The surface this binder covers is a largely hydrophobic patch, made of β-strands and a loop, that displays phenylalanine, tyrosine, proline and methionine side chains. It belongs to a DUF4773 domain-containing protein from Bdelloidea. The binder is a 68-residue miniprotein that meets it with four strands and a helix.

Target sequence: MFYSLFFLITLSIATDLSYGMKPNWPGSYNVTPLCNQEMCCCLSGEVQVKEVAYFFMTISGKLAGQCNGLSTFFLPAMKPSTYSTKLPIVGVINLSEDSSTVTVESPIGTQCNGRAIRQ

Starting binder sequence: DEVVMLKEEYDKDQGKHIYVIAELLSSGDDKGKVRVTAYAYNDDGSLYAKVSKTYTVEKYEQFKAEQQ

In silico complex, binder last:
Amino acid sequence: MFYSLFFLITLSIATDLSYGMKPNWPGSYNVTPLCNQEMCCCLSGEVQVKEVAYFFMTISGKLAGQCNGLSTFFLPAMKPSTYSTKLPIVGVINLSEDSSTVTVESPIGTQCNGRAIRQ
Amino acid sequence: DEVVMLKEEYDKDQGKHIYVIAELLSSGDDKGKVRVTAYAYNDDGSLYAKVSKTYTVEKYEQFKAEQQ
């Protein structure tokens, strides 16, 4: 009787841990074509996401398009515990379920959306 | 208030000094919670950015333990 209950409990815990994988935001990403550089300030080239002290991440990379003369950026942020986060001015940032692809939903319009794929 | 330095780092590629602290709050609406703050300073000493979030002690300790 005890063995059956313990077995079911431990199996349930193990399957929850298996399906509850955490998002993996840190890494290097290559920007893919999506953002309209004639109208928007766009991510370009590579984007680096680095973890700092388990709570934070820094996001850095290159810019192209209508960026008021800026060609690079550096942005510290909370490291999200979920697959989606909203950053002020930037918009909504989404990480794919396998953590391979980052998309940016721009507050300006869909022509300014971004996408980058893990290297 | 009790304050602990969690990290001090220089990001050479970006030219930023990064300090991360944890503070046990002793007053206000968040009394008894832990506020974690990251500061990024430029090489000239000016503040580039500040980001913070407040956690319950339980959640804070859980996150710290996950780094081990």

All structures here are computed, and each effect comes from comparing predicted interfaces rather than from measurement. Every mutant is built on the current lead, the best design so far, which at first is the starting sequence.

## Lys16Thr

Binder Lys16, on the second strand, lies against target Phe74. The Lys16Thr variant is predicted to leave the binder less able to bind the target. No reliable arrangement of the complex emerges, so there are no new contacts to read. Lysine's long hydrocarbon stem can cover an aromatic ring, and threonine may be too short to do so.

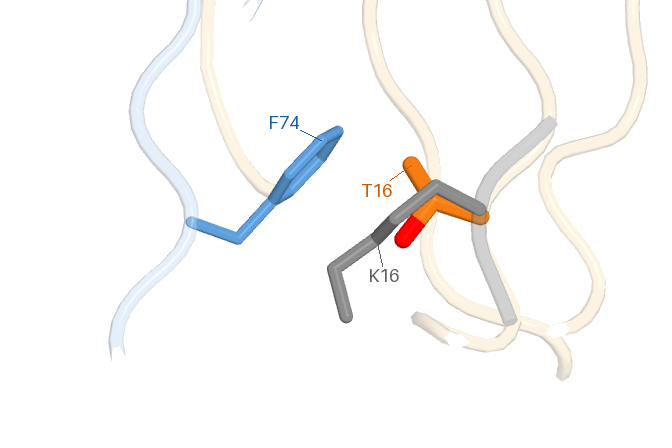
Lys16Thr beside target Phe74, with the old side chain in gray, the new one in orange and the target's residues in blue. Dashes in these pictures mark polar contacts in a single prediction; the text counts only contacts that most of the models share.

## Lys16Leu

The same lysine, resting on target Phe74, now becomes leucine. Predicted binding after Lys16Leu is far worse than that of the current lead. Again the binder cannot be placed with confidence. Hydrophobicity alone seems insufficient here: both replacements give up lysine's reach, flexibility and charge, and any of these could matter.

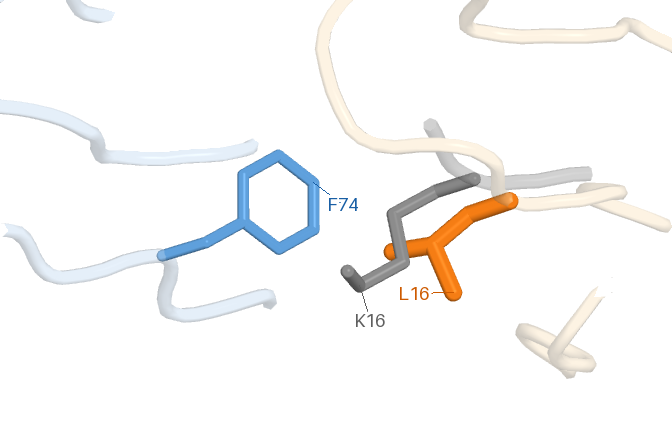
Lys16Leu beside target Phe74.

## Gln67Asn

Near the end of the binder's helix, Gln67 touches target Tyr54. In this binder, Gln67Asn boosts predicted binding, and the mutant becomes the current lead. Asn67 keeps the tyrosine contact and adds a hydrogen bond to target Lys79. Shortening the side chain by a methylene probably puts the amide in a better position to meet that lysine.

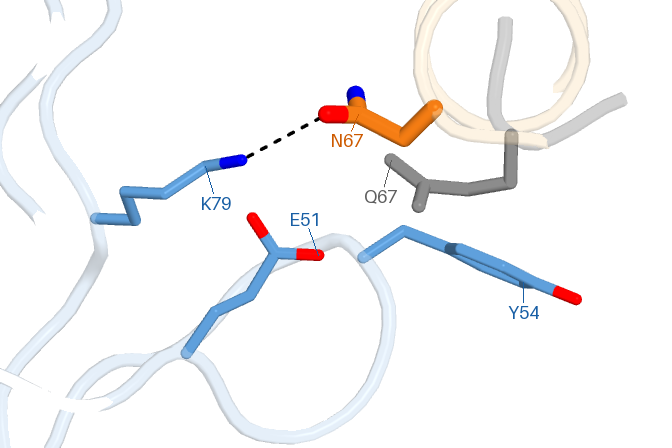
Gln67Asn with target Glu51, Tyr54 and Lys79.

## Ala38Leu

Ala38, on the binder's third strand, sets its methyl group against target Phe56. The binder bearing Ala38Leu is modelled to engage the target far more tightly than the current lead does, and takes its place. Leu38 reaches target Val52 and Pro76 as well as Phe56, and likely fills a hydrophobic hollow that alanine leaves open. A salt bridge between binder Asp13 and target Lys50 disappears, a cost that the extra packing seems to outweigh.

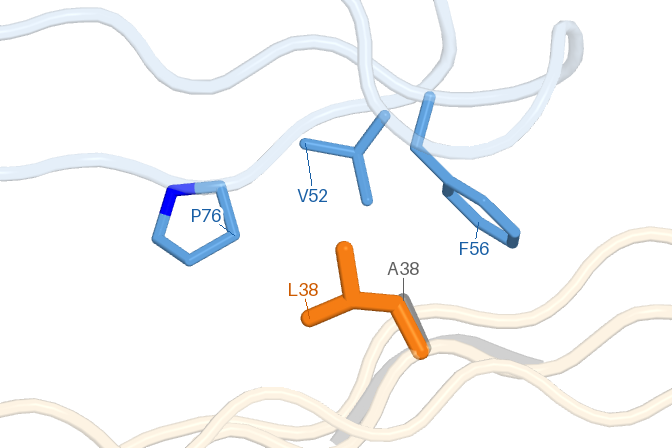
Ala38Leu among target Val52, Phe56 and Pro76.

## Val20Met

Binder Val20, on the second strand, contacts target Ala53 and Phe56. Val20Met is a large predicted loss for binding. Methionine retains those partners and adds target Val52, so the contacts do not explain the result. Its long, nonpolar side chain may fit awkwardly beside the target's loop; touching more of a surface need not mean fitting it better.

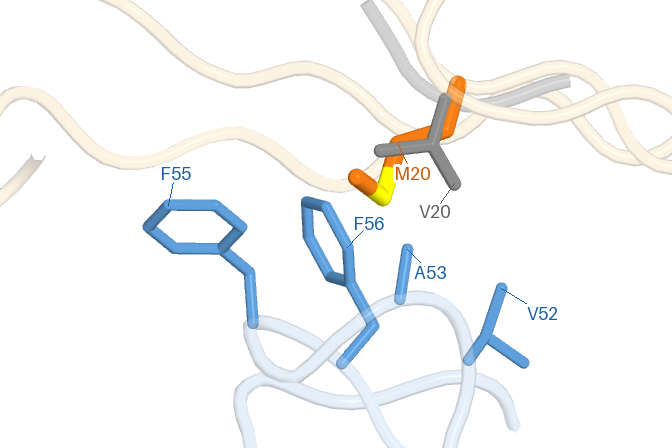
Val20Met with target Val52, Ala53, Phe55 and Phe56.

## Val36Met

On the binder's third strand, Val36 sits against target Phe55 and Phe56. The computed outcome of Val36Met is a less stable complex. Met36 still touches both rings, but binder Leu6 loses its contact with target Phe55. The longer side chain may crowd the other binder residues gathered around that phenylalanine.

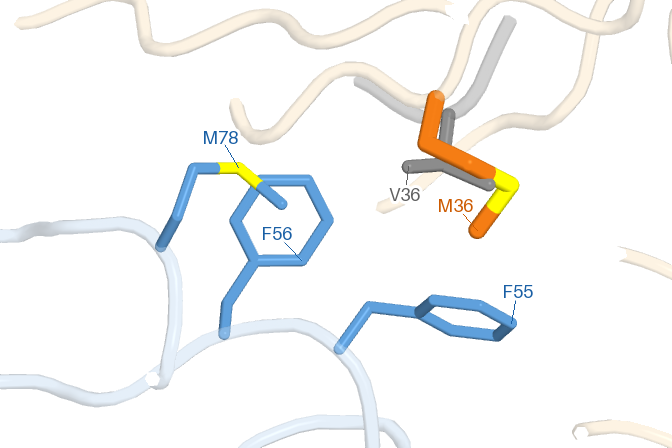
Val36Met with target Phe55, Phe56 and Met78.

## Leu38Val

Leu38 of the current lead spans target Val52, Phe56 and Pro76. The Leu38Val variant is expected to leave the binder far less able to bind. The resulting complex is too uncertain to show contacts. Valine is hydrophobic too, but it is shorter and branches next to the backbone, so it probably cannot fill the space as leucine does.

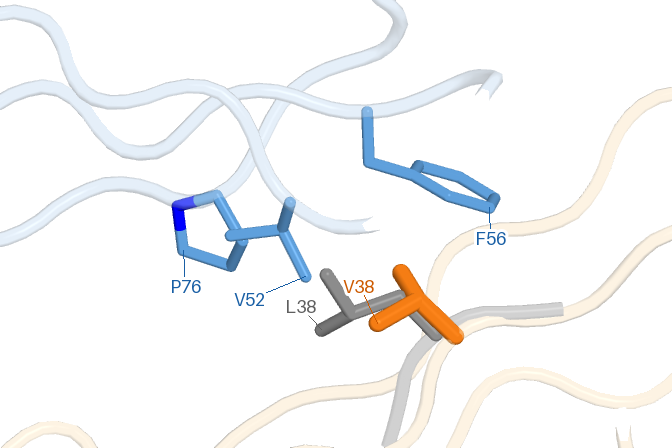
Leu38Val among target Val52, Phe56 and Pro76.

## Gln14Asn + Lys31Asp

Both positions lie in binder loops, where Gln14 touches target Phe74 and Lys31 has no lasting contact with the target. Computed binding after Gln14Asn + Lys31Asp is on par with that of the current lead, so neither substitution is kept. Asn14 still meets Phe74, and Asp31 finds no stable partner, which may be why the pair is tolerated. Elsewhere, binder Phe63 loses touch with target Tyr54.

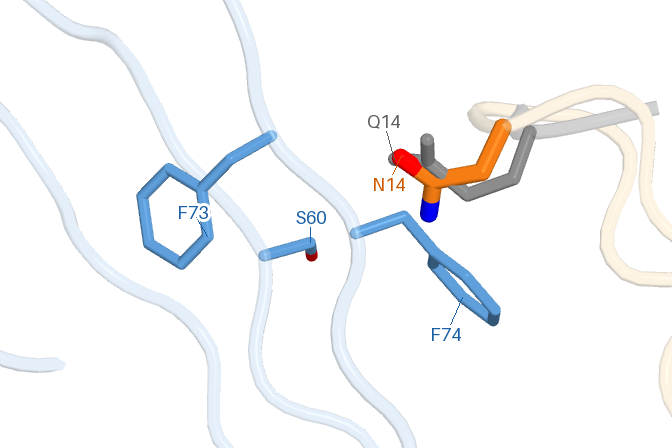
Gln14Asn near target Ser60, Phe73 and Phe74.

## Val36Pro

Binder Val36, which contacts target Phe55 and Phe56, now becomes proline. Val36Pro does not appreciably alter predicted binding, and valine stays. Pro36 touches the same rings, although binder Phe63 parts from target Tyr54. Taken with the methionine result, this suggests that the site suits a compact, nonpolar residue. Proline lacks a backbone NH and often disrupts strands, so its effect on folding is a separate question.

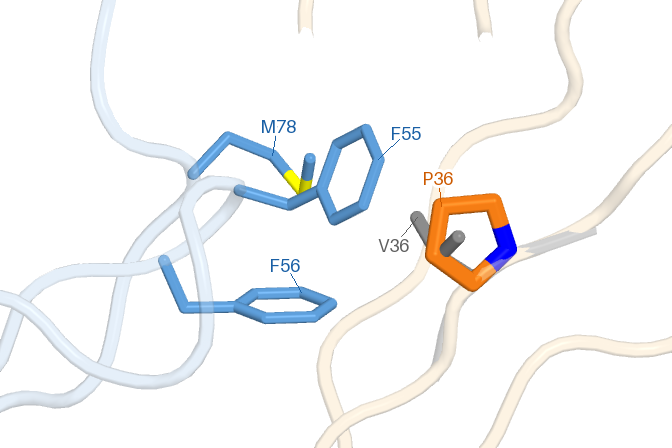
Val36Pro with target Phe55, Phe56 and Met78.

## Lys64Val

Lys64, in the binder's helix, leans on target Phe55. The binder bearing Lys64Val is predicted to engage the target about as tightly as the current lead, which stands. Valine makes the same contact. Here lysine probably contributes through its hydrocarbon stem, with little role for its charge.

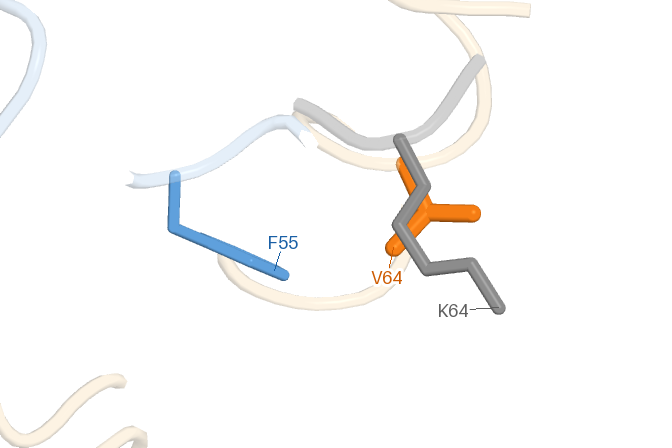
Lys64Val beside target Phe55.

## Ile18Leu

Ile18, on the binder's second strand, only grazes target Val52, Thr58 and Phe74. Ile18Leu is binding-neutral in the prediction and is not carried forward. Leucine brushes the same residues just as lightly. Moving a branch point probably matters little where the side chain is not pressed against the target.

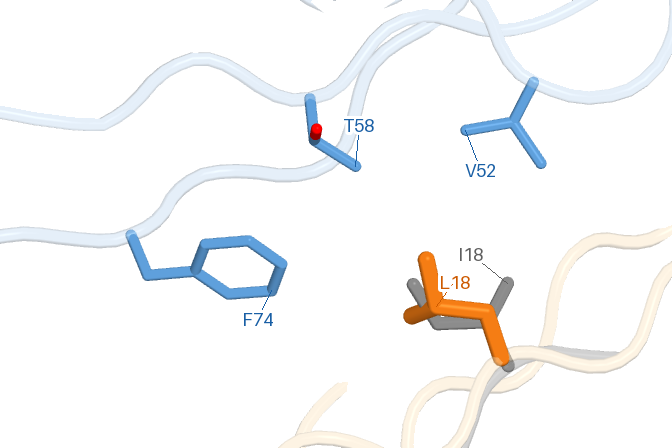
Ile18Leu near target Val52, Thr58 and Phe74.

## Glu66Tyr

Glu66, in the binder's helix, makes no consistent contact with the target. As modelled, Glu66Tyr leaves the stability of the complex essentially unchanged, and glutamate is retained. The tyrosine does reach target Lys22, but this contact away from the main hydrophobic patch may bury too little surface to help.

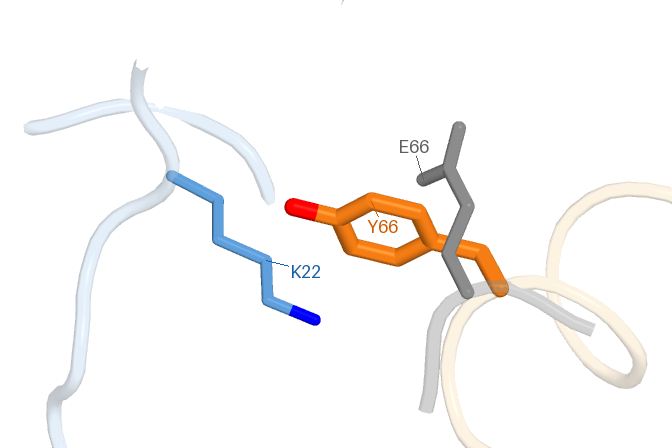
Glu66Tyr beside target Lys22.

## Lys7Arg

Lys7, on the binder's first strand, lies against target Ala53. The Lys7Arg variant is expected to leave the binder about as able to bind as before, so the current lead stays. Arginine also rests on Ala53. Both side chains are long and positively charged, and an alanine methyl presumably has little reason to prefer either.

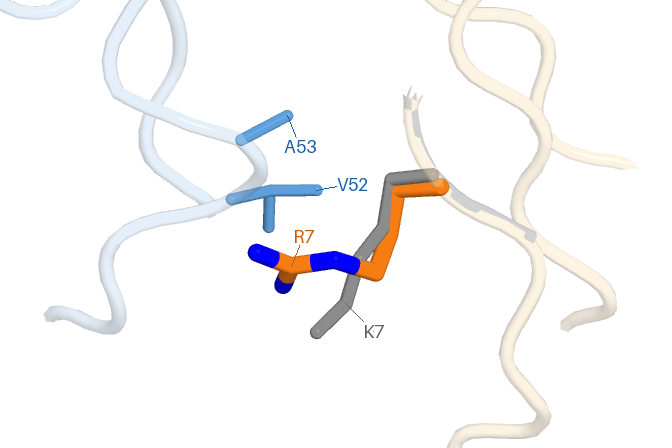
Lys7Arg with target Val52 and Ala53.

## Val20Glu

Binder Val20, next to target Ala53 and Phe56, now takes a negative charge. Predicted binding after Val20Glu is level with that of the current lead, which keeps its valine.

Glu20 forms hydrogen bonds to the backbone of target Ala53, Tyr54 and Phe55, while lying against Ala53, Phe55 and Phe56. Other contacts shift: binder Leu6 gains target Tyr54, and binder Lys7 and Ile18 gain target Val52, whereas binder Val51 loses target Ala77 and binder Phe63 loses target Tyr54. The hydrogen bonds may just repay the cost of stripping water from a carboxylate. Methionine has no comparable way to bond to the loop, which could explain why these similarly long residues fare differently.

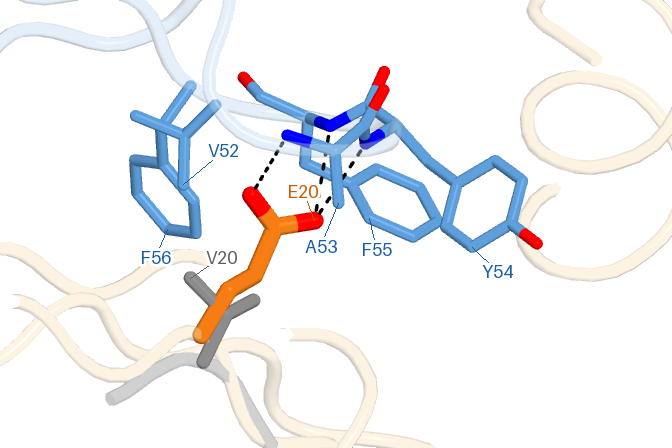
Val20Glu with target Val52, Ala53, Tyr54, Phe55 and Phe56.

## Tyr55Phe

The binder's Tyr55, on the fourth strand, touches the target's Phe55 and Met78. In this binder, Tyr55Phe makes no clear difference to computed binding and is not adopted. The new ring keeps both partners, suggesting that the aromatic surface does the work and the hydroxyl adds little.

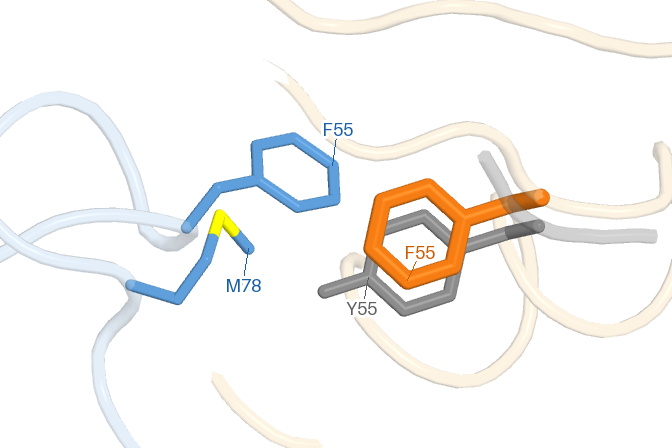
Binder Tyr55Phe beside target Phe55 and Met78.

## Thr37Arg + Leu38Gly

On the binder's third strand, Thr37 skims target Phe56, while Leu38 nestles among target Val52, Phe56 and Pro76. The binder bearing Thr37Arg + Leu38Gly is predicted to engage the target less tightly than the current lead does.

Arg37 has no lasting target contact, Gly38 hardly reaches Phe56, and binder Val36 loses that ring. New contacts form from binder Glu9 and Val20 to target Val52, and from binder Ile18 to target Phe56. Losing leucine's packing is a plausible cause, but the substitutions are not tested separately. Since valine at position 38 fares worse still, side-chain size cannot be the whole explanation.

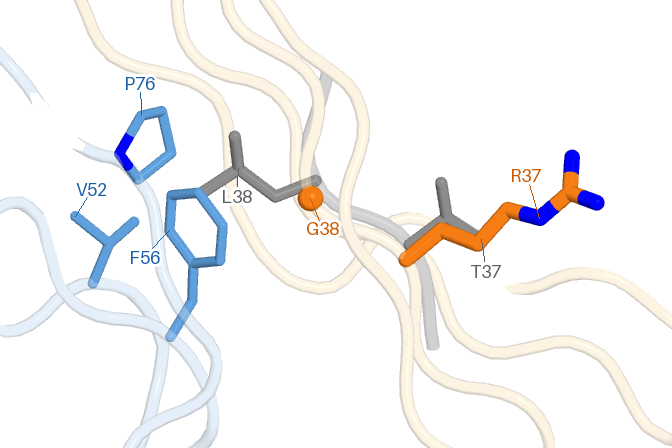
Thr37Arg + Leu38Gly with target Val52, Phe56 and Pro76.

## Gln14Asn + Phe63Ile

Binder Gln14 contacts target Phe74 from a loop, and binder Phe63 contacts target Tyr54 and Phe55 from the helix. Gln14Asn + Phe63Ile is a predicted gain for binding, and this mutant becomes the current lead. Asn14 stays on Phe74, while Ile63 touches only Phe55, so no added contact accounts for the gain. The neutral result for Gln14Asn + Lys31Asp hints at a better fit at position 63, but neither substitution is tested alone and the credit belongs to the pair.

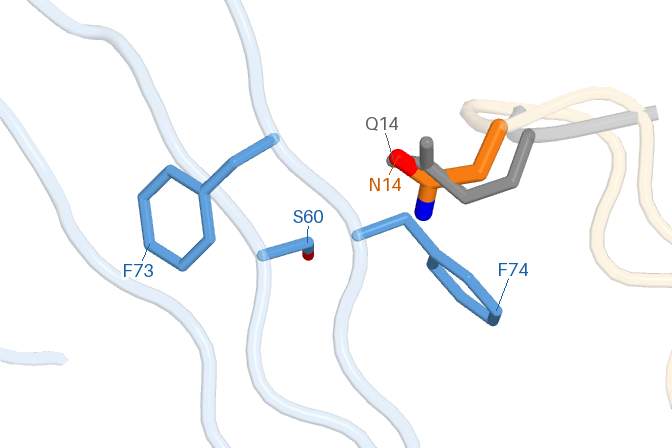
Gln14Asn with target Ser60, Phe73 and Phe74.

## Ile63Leu + Lys64Ala

Ile63 and Lys64, neighbors in the binder's helix, both rest on target Phe55. The modelled outcome of Ile63Leu + Lys64Ala is a complex of about the same stability, so the current lead stands. Leu63 holds the contact, whereas Ala64 no longer reliably reaches the target. Together with Lys64Val, this suggests that position 64 contributes little.

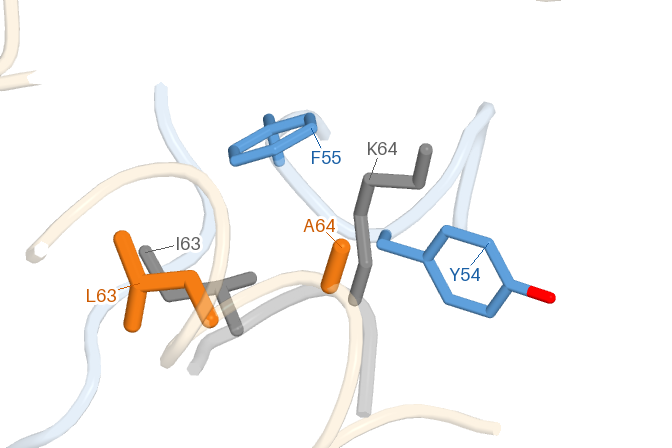
Ile63Leu + Lys64Ala with target Tyr54 and Phe55.

## What the target wants from a binder

The best design overall carries Gln14Asn + Ala38Leu + Phe63Ile + Gln67Asn. It is predicted to bind far better than the starting design, and its interface is modelled with confidence.

Final binder sequence: DEVVMLKEEYDKDNGKHIYVIAELLSSGDDKGKVRVTLYAYNDDGSLYAKVSKTYTVEKYEQIKAENQ

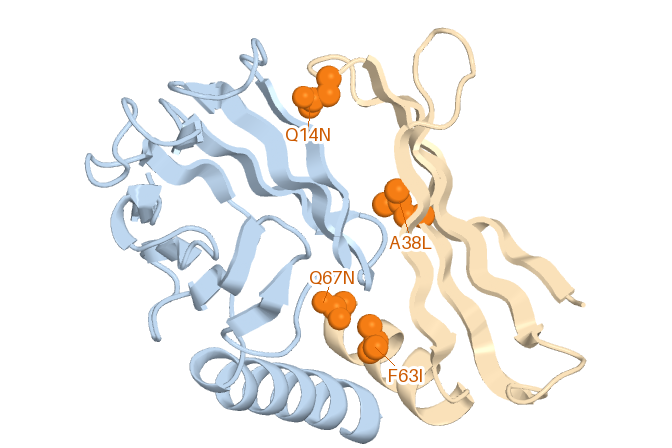
The whole final complex, with the target in pale blue, the binder in pale orange and the side chains that differ from the start as orange spheres.

The predictions favor well-fitted hydrophobic packing around target Phe55 and Phe56. The clearest preference is for leucine at binder position 38, which spans target Val52, Phe56 and Pro76. Nearby, binder position 36 suits a compact side chain, and position 20 suits valine or a glutamate that bonds to the target's backbone. Binder Leu6, Tyr55, Tyr60 and Ile63 gather around target Phe55, while binder Ala49, Val51 and Lys53 cover the target from Pro76 to Met78. Of these, only positions 55 and 63 are varied: either aromatic residue serves at 55, and a branched aliphatic one serves at 63.

Around that core, the predictions favor binder Lys16 against target Phe74, and binder Asn67 within hydrogen-bonding reach of target Lys79. The final model also has a hydrogen bond from binder Tyr48 to the backbone of target Phe74 and a salt bridge from binder Asp11 to target Lys50, neither probed by substitution. Binder positions 7, 18, 64 and 66 accept the changes tried without benefit.

The predictions argue against methionine at binder positions 20 and 36, threonine or leucine at 16, and the smaller residues tried at 38. They reward side chains that match the shape of their site more consistently than side chains that simply touch more of the target.